# Reshaping a nanobody against a family 5 carbohydrate esterase

The target is a carbohydrate esterase family 5 protein from the fungal order Botryosphaeriales. Its binding site consists mostly of loops, with hydrophobic side chains set among aspartates and threonines.

Target sequence: MPLLLPLLDLFAAAPLSVHARPTDLHTRQTSWSGDCLPVHVMIGRGTTQEYPGSLLSLADLIIQNNKDGADYEDIVYPATFDYTESTAQGYEATISQLTTYASKCPESKVVLLGYSQGAHVTGDALAGGGGGDMGAETDPVSTEIGDHVAAVVWYGDPRHMTGEPYDQGTATAEGLFPRTTAQLANLKTYADRIRSYCDLGDPVCAGGDSLEVHSSYPQSYDEKAAAWVQTKLQ

Starting nanobody: QVQLQESGGGLVQPGGSLRLSCAASGFTISDYEMRWYRQAPGEEREFVAFIMGSDSITNYADSVKGRFTISRDNGKNTLYLQMNSLKPEDTAVYFCVAFRVFETFSWGQGTQVTVSS

Folding the sequences together gives this model.
Amino acid sequence: MPLLLPLLDLFAAAPLSVHARPTDLHTRQTSWSGDCLPVHVMIGRGTTQEYPGSLLSLADLIIQNNKDGADYEDIVYPATFDYTESTAQGYEATISQLTTYASKCPESKVVLLGYSQGAHVTGDALAGGGGGDMGAETDPVSTEIGDHVAAVVWYGDPRHMTGEPYDQGTATAEGLFPRTTAQLANLKTYADRIRSYCDLGDPVCAGGDSLEVHSSYPQSYDEKAAAWVQTKLQ
Amino acid sequence: QVQLQESGGGLVQPGGSLRLSCAASGFTISDYEMRWYRQAPGEEREFVAFIMGSDSITNYADSVKGRFTISRDNGKNTLYLQMNSLKPEDTAVYFCVAFRVFETFSWGQGTQVTVSS
């Protein structure tokens, strides 16, 4: 009689996987390894995006361009439609993670990348957060810590302001949550280290009605942004 | 399945007021970012106001700030736009919009507002 260690174990395999959805993404978050490298990228994802979000493509270009060593981490925050609470947590996380990295790795250069709500929270870390309906204004990160940030790239920033020296793209209108005068003053110290990409039609950064524009920045700007970031890392 | 129905438009004199309503069905408006847009003849659509989040955070286009108020009644699943101090340049078709996960706009049919000079 043939030994039938049977295909029954393989037949049973079919019913075992019916209930799982392995597309749950709580394991895709990247934390800092604890090792210092010359370049460290911090990524702020957009509302409801799974980690690391749409800026991974730009982060990969930056890492590829820095052969002496570069890595990235995700800014760990909810990125939800409970907007005041989520952005407050993103502001705190950005400052905390930036402070930790800069303190442990004082010779390293940090690159902040933010998309949509991620642009909001990384911007709040540098400028201070809050204002208007979002409550009291909060303090920016200290200039000692902020000086470790060599470059900042924002795509589709809800806090976009027209007329700033770091404005890129085709937008002629302001974002959903324009910056306060005090926050703009705080950003001046970073102005030559920021590029904020906002195109006409973006419903988040420019008062438009095109979700296609809001999703278009990687294809439109990743190569330009990566090249510019490299000039800031010299 | 998502449906938005605007109402409350009409003809009004400069300085007058109107209240627009947007009744939603097929979804719960408190789970979405809700917006008003408007489009004047021969112009591109422009943003007017939004409301979102559990704390009902809002903002407005500069052209309407201080004159218009967006609000919602979650019990009636209805979005509102209170328009005060209306000007001829406010003449437009007004649309309500629901955003679902920022990847989809769901638009109403629009309601005409005419401010005669």
């Amino acid at each position: 009689m043939p030994l039938l260690l049977p295909l029954l174990d393989l037949f049973a395999a079919a019913p075992l996987s019916v209930h799982a959805r392995p597309t749950d993404l709580h394991t895709r978050q990247t934390s800092w390894s604890g090792d210092c490298l010359p370049v460290h990228v911090m990524i702020g994802r957009g509302t409801t995006q799974e980690y690391p979000g749409s800026l991974l493509s730009l982060a990969d270009l930056i890492i590829q361009n820095n052969k002496d060593g570069a890595d990235y981490e995700d800014i760990v925050y909810p990125a939800t439609f409970d907007y005041t609470e989520s952005t407050a947590q993103g502001y705190e996380a950005t400052i905390s993670q930036l402070t930790t990295y800069a303190s442990k790795c004082p010779e390293s250069k940090v690159v902040l990348l933010g998309y949509s709500q991620g642009a909001h929270v990384t911007g709040d870390a540098l400028a201070g957060g809050g204002g208007g309906d979002m409550g009291a204004e909060t303090d920016p990160v200290s200039t000692e810590i902020g000086d470790h940030v060599a470059a900042v790239v924002w795509y589709g920033d809800p806090r976009h302001m027209t007329g700033e020296p770091y404005d890129q793209g085709t937008a002629t209108a302001e974002g959903l949550f324009p910056r306060t005068t005090a926050q703009l003053a705080n950003l001046k110290t970073y102005a030559d280290r920021i590029r904020s990409y906002c195109d006409l039609g973006d419903p988040v950064c420019a008062g438009g009605d095109s979700l296609e524009v809001h999703s278009s920045y990687p294809q439109s700007y990743d190569e330009k942004a990566a090249a510019w970031v490299q000039t800031k890392l010299q | 399945q998502v449906q938005l129905q605007e109402s409350g438009g009409g003809l009004v004199q400069p300085g007058g007021s109107l209240r627009l309503s947007c009744a939603a069905s097929g979804f719960t408006i408190s789970d979405y970012e809700m917006r008003w847009y408007r489009q004047a003849p021969g112009e591109e659509r422009e943003f007017v106001a939004f409301i979102m989040g559990s704390d009902s955070i809002t903002n407005y286009a500069d052209s309407v700030k201080g004159r218009f108020t967006i609000s919602r009644d979650n019990g009636k699943n209805t979005l509102y736009l209170q328009m005060n101090s209306l000007k001829p340049e406010d003449t437009a078709v007004y649309f309500c919009v629901a955003f679902r996960v920022f990847e989809t706009f769901s638009w109403g049919q629009g309601t005409q507002v005419t401010v005669s000079s």

Numbering runs sequentially along each chain, without an antibody scheme. All structures and outcomes here are computed, not measured. Each mutant is built on and compared with the parent, the best design so far.

## Phe105Met

In the binder's CDR3 loop, Phe105 rests against target Pro203, Asp209 and Leu211. Per the model, Phe105Met probably enhances recognition of the target, and the swap is kept.

Methionine retains the Asp209 and Leu211 contacts but leaves Pro203. A flexible chain may fit this surface better than a rigid ring.

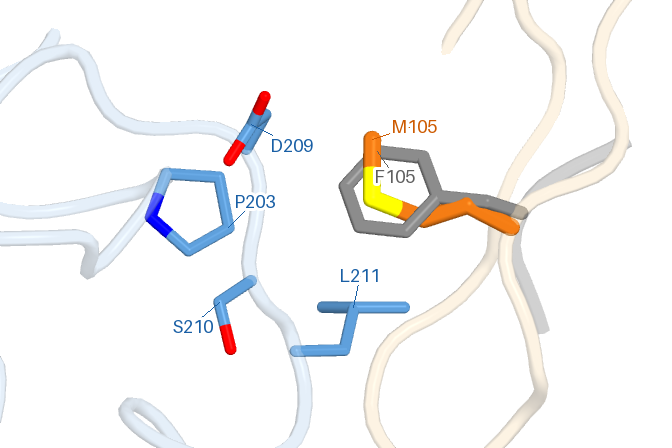
Phe105Met, with the old side chain gray, the new one orange, and target residues including Pro203, Asp209 and Leu211 blue. Here and below, any dashes link polar atoms that lie close in one sampled model; the discussion ignores those that don't recur across predictions.

## Phe50Asp + Phe102Asn

Phe50 in CDR2 lies against target Leu176 and Phe177, while Phe102 in CDR3 meets target Gln49 and Tyr115. Once both swaps are in the sequence, predicted affinity is far lower, so the parent stays.

No reliable binding arrangement emerges. Placing a charge against a hydrophobic patch is a plausible cause, though either swap could be responsible.

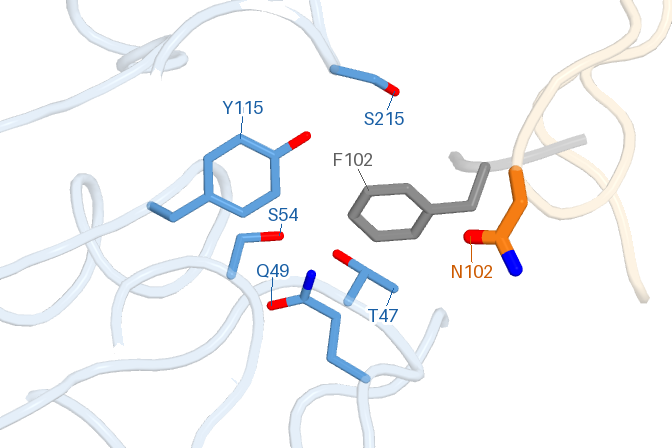
Phe102Asn laid onto the parent's pose, near target Thr47, Gln49 and Tyr115.

## Phe50Tyr

This swap adds a hydroxyl to the ring facing target Leu176 and Phe177. Were the binder to take it on, the predicted result would be weaker binding. Phe50 remains.

Tyrosine touches Leu176 and hydrogen-bonds to its backbone, but loses Phe177. Binder Thr58 also loses its hydrogen bond to target Asp133. The patch seems to prefer a wholly nonpolar ring.

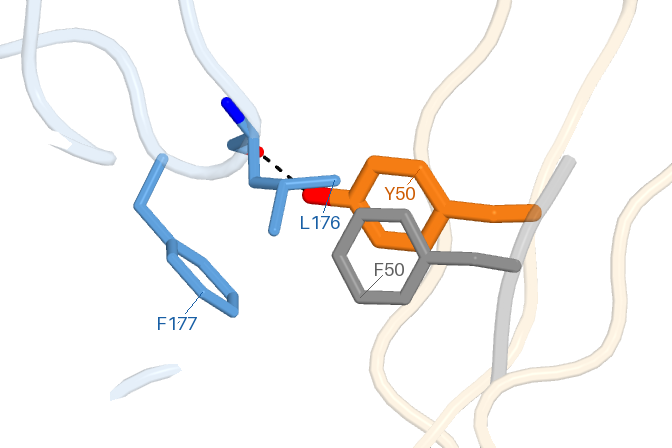
Phe50Tyr beside target Leu176 and Phe177.

## Phe102Leu

Leucine replaces the ring that meets target Gln49 and Tyr115. Per the model, this probably leaves recognition intact, and the parent is unchanged.

Leucine keeps both partners and reaches target Ser215, while binder Val101 picks up target Thr47. An aromatic ring appears dispensable here.

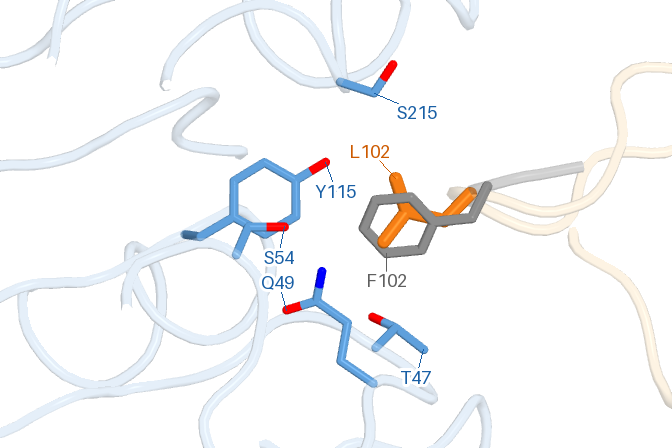
Phe102Leu among target Thr47, Gln49, Tyr115 and Ser215.

## Phe102His

The same phenylalanine, against target Gln49 and Tyr115, becomes histidine. With this swap in place, affinity is expected to be higher, and the mutant becomes the parent.

Histidine keeps those neighbors, adds target Gly46 and Thr47, and hydrogen-bonds to Tyr115 and the Thr47 backbone. Elsewhere, binder Ser54 and Val101 gain contacts with target Phe81. A ring that both packs and hydrogen-bonds probably suits this polar corner better than phenylalanine or leucine.

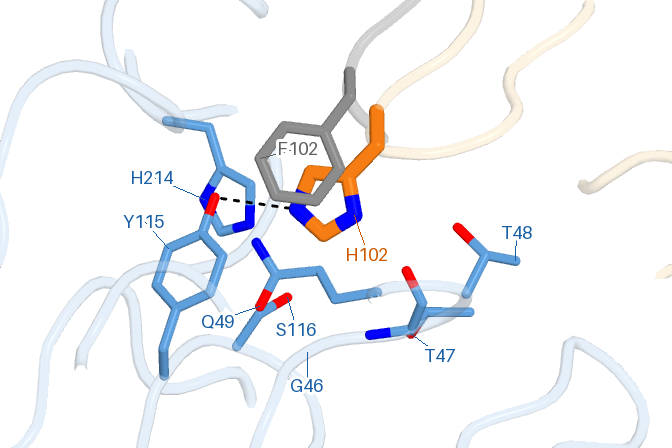
Phe102His among target Gly46, Thr47, Gln49 and Tyr115.

## Ser54Gly

Ser54 in CDR2 hydrogen-bonds to the backbone of target Phe81. Were it to become glycine, the modelled result would be a large loss of binding, so serine stays.

Glycine bonds to Phe81 through its own backbone, but binder Val101 loses Phe81 and binder His102 loses target Gly46. Other contacts form, yet the added flexibility may unsettle the loop.

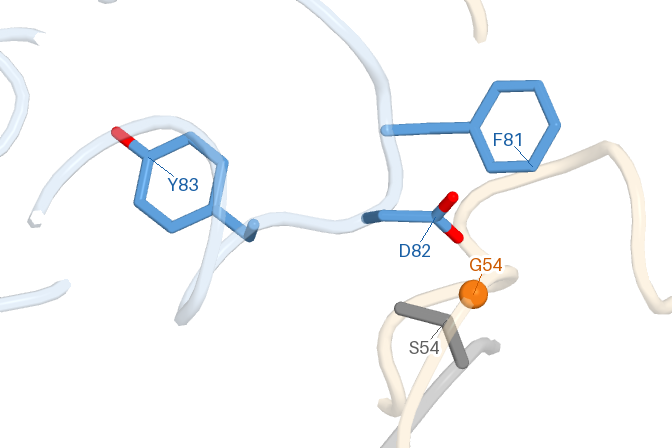
Ser54Gly beside target Phe81, Asp82 and Tyr83.

## Met52Val + Ile57Leu + Val101Ser

Binder Met52 touches target Tyr83, Ile57 touches target Asp133, Met134 and Phe177, and Val101 touches target Thr47, Phe81 and His214. Per the model, the three swaps together probably enhance recognition, and all carry forward.

Val52 meets both Phe81 and Tyr83, Leu57 keeps isoleucine's partners, and Ser101 only grazes the target. Binder Glu33 gains a hydrogen bond to Tyr83, while binder Thr58 loses its bond to Asp133. A closer fit around the target's aromatic rings may explain the gain, but no single swap can be credited.

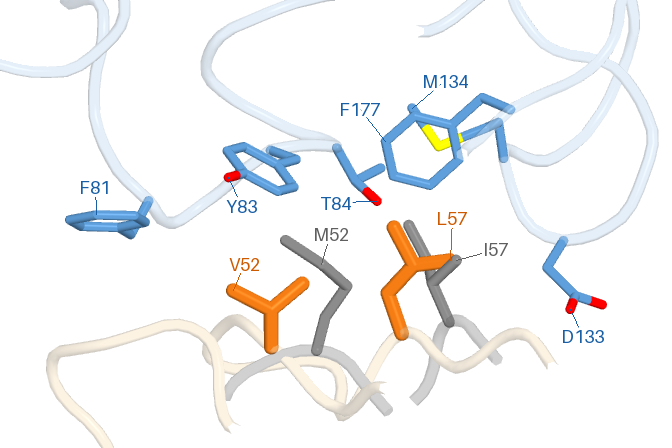
Met52Val and Ile57Leu with target Phe81, Tyr83, Asp133, Met134 and Phe177.

## Arg35Tyr + Gly53Leu + Thr104Ser

Arg35 in CDR1 lies against target Pro203 and hydrogen-bonds to its backbone. Binder Gly53 skims target Phe81 and Asp82, and Thr104 skims target Leu211. Once these swaps are in, computed affinity is far lower, and none is kept.

The model cannot place this mutant with confidence. Losing arginine's hydrogen bond or crowding position 53 could each contribute.

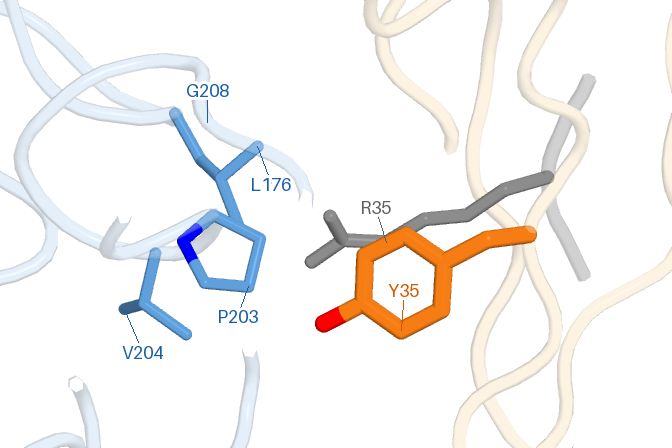
Arg35Tyr near target Leu176, Pro203, Val204 and Gly208.

## Thr58Ser

Binder Thr58 now makes only light contact with target Asp133. Were the binder to take on serine here, the prediction is a large loss of binding. The parent stands.

The complex has no dependable pose, and the old contact does not explain why removing a methyl group costs so much.

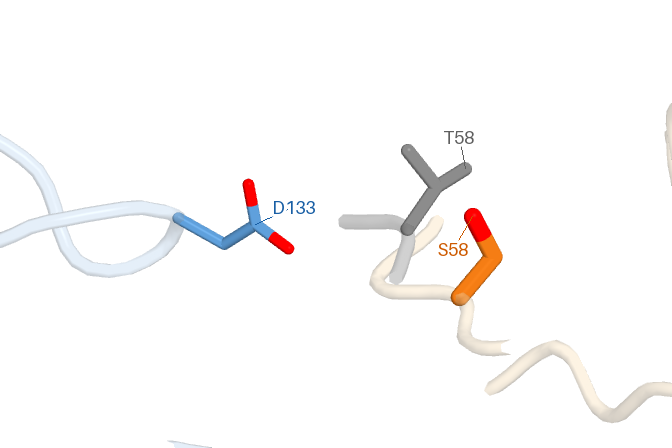
Thr58Ser beside target Asp133.

## Thr58Ser + Glu103Asp

The swap near target Asp133 is now paired with a shortening of binder Glu103, which brushes target Leu211. Per the model, the pair probably improves recognition, and both swaps join the parent.

Each new residue stays in light contact with the same partner. Asp103 evidently changes the outcome when Ser58 is present, but the contacts do not show why, so the reversal deserves caution.

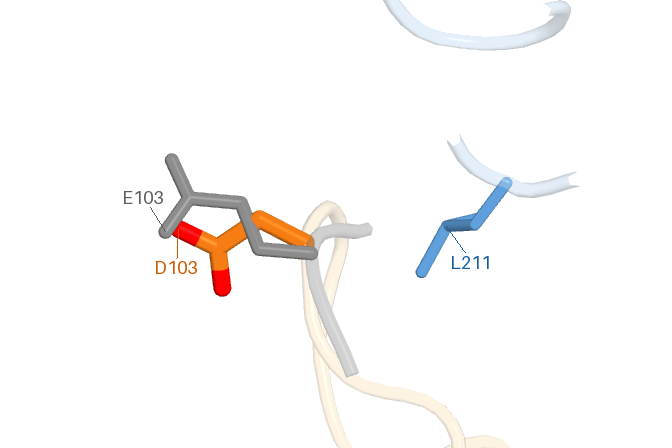
Glu103Asp beside target Leu211.

## Ser54Asp + Thr104Glu

Binder Ser54 now hydrogen-bonds to target Asp82, and Thr104 sits at the edge of target Leu211. With both acids in the sequence, predicted affinity falls steeply, and the pair is dropped.

No trustworthy pose is found. Asp54 would face the negative charge of Asp82, making repulsion a reasonable guess, although Glu104 may contribute too.

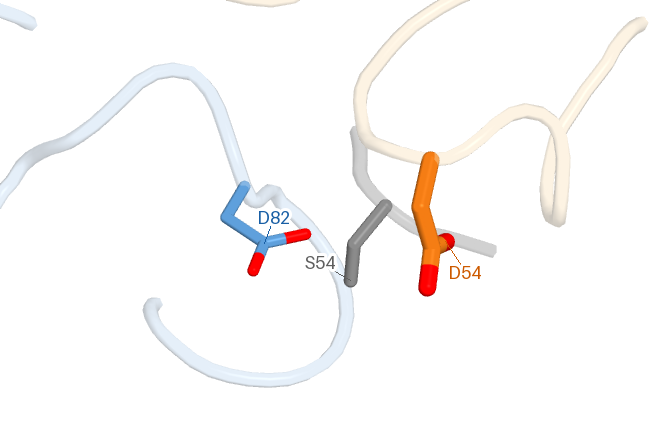
Ser54Asp laid onto the parent's pose, beside target Asp82.

## Gly53Ser

Binder Gly53 lies just within reach of target Phe81 and Asp82. Were it to become serine, the expected result would be much weaker binding, so glycine stays.

Serine only grazes Phe81. In CDR1, Tyr32 and Glu33 both lose Phe81, and Glu33 loses its hydrogen bond to target Tyr83. Even a small side chain seems to disturb the neighboring loop.

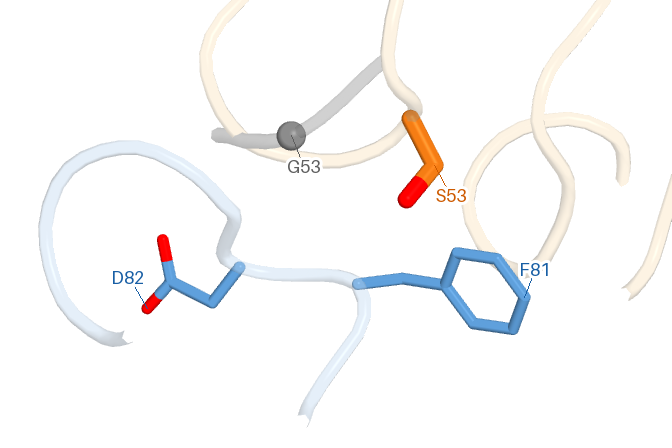
Gly53Ser beside target Phe81 and Asp82.

## Gly53Phe

The same glycine, next to target Phe81 and Asp82, receives an aromatic ring. Per the model, this probably impairs recognition severely, and the parent is retained.

The ring does settle against Phe81, but the same CDR1 contacts vanish. Since small polar and large nonpolar residues fare alike, the position probably needs glycine's size or backbone freedom.

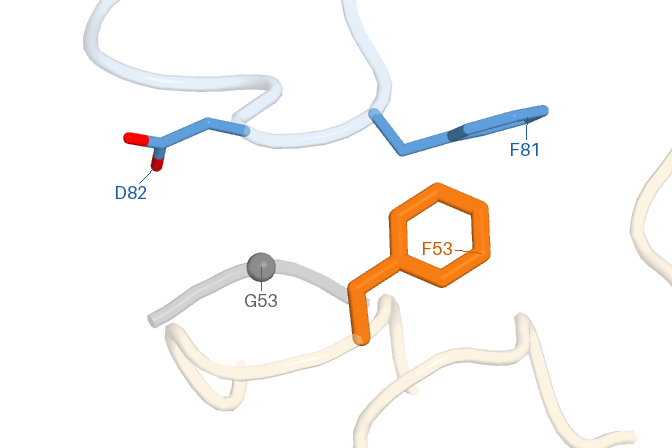
Gly53Phe beside target Phe81 and Asp82.

## Gly53Phe + Asn59Met + Asp103Thr

All three binder residues make glancing contacts: Gly53 with target Phe81 and Asp82, Asn59 with target Leu176, and Asp103 with target Leu211. Once the swaps are made, modelled affinity is far lower, and they are discarded.

The mutant's placement is uncertain. Gly53Phe is damaging alone, and its companions do not rescue it.

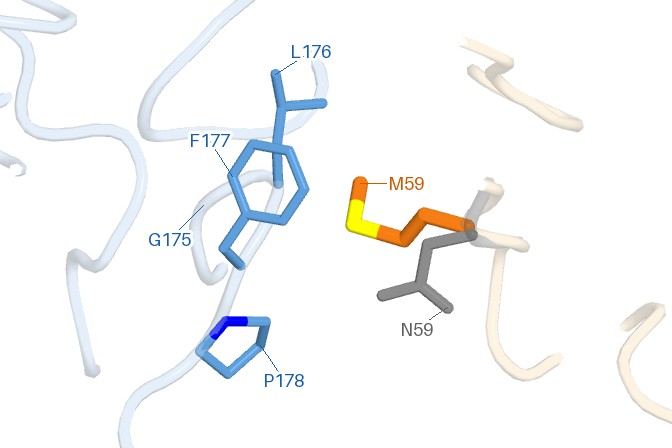
Asn59Met laid onto the parent's pose, near target Leu176 and Phe177.

## Asp31Phe

Asp31 in CDR1 hardly reaches target Phe81. Were the binder to take on phenylalanine here, predicted binding would be about the same, so the parent stays.

The ring makes equally faint contact, which suggests that this position is peripheral.

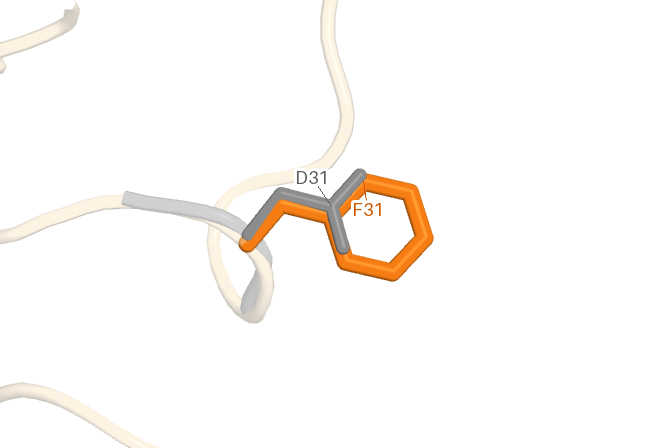
Asp31Phe, with no target residue close enough to be drawn.

## The resulting nanobody

The best design is the one reached with Thr58Ser + Glu103Asp. In full it carries Met52Val + Ile57Leu + Thr58Ser + Val101Ser + Phe102His + Glu103Asp + Phe105Met. It is predicted to bind far better than the starting nanobody, through a confidently modelled interface.

Final sequence: QVQLQESGGGLVQPGGSLRLSCAASGFTISDYEMRWYRQAPGEEREFVAFIVGSDSLSNYADSVKGRFTISRDNGKNTLYLQMNSLKPEDTAVYFCVAFRSHDTMSWGQGTQVTVSS

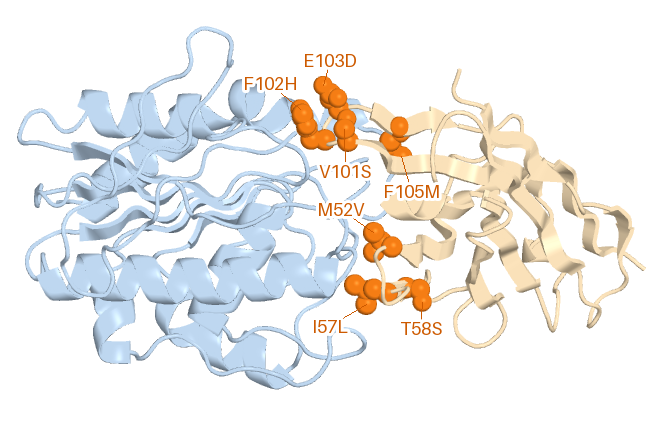
The final complex, with the target pale blue, the binder pale orange, and side chains that differ from the start as orange spheres.

## What this target wants

The predictions favor a close fit around target Phe81 and Tyr83, supplied by binder Tyr32, Glu33, Val52, Leu57 and Phe99. Target Leu176 and Phe177 suit the nonpolar ring of binder Phe50, while target Leu211 suits a flexible methionine at 105.

Polar contacts surround this packing. Binder Arg35 and Tyr37 hydrogen-bond to the target backbone at Pro203 and Gly208, and framework Arg45 forms a salt bridge with target Asp209. Serine is favored at 54, bonding to target Asp82. Histidine is favored at 102, where it ends up bonding to target Thr48 and resting against Gln49.

The predictions argue against adding a side chain at binder position 53, adding polarity at 50, and placing glycine or, less certainly, an acid at 54. Serine at 58 is favorable only alongside Asp103, a reminder that lightly contacting residues are not necessarily free to change.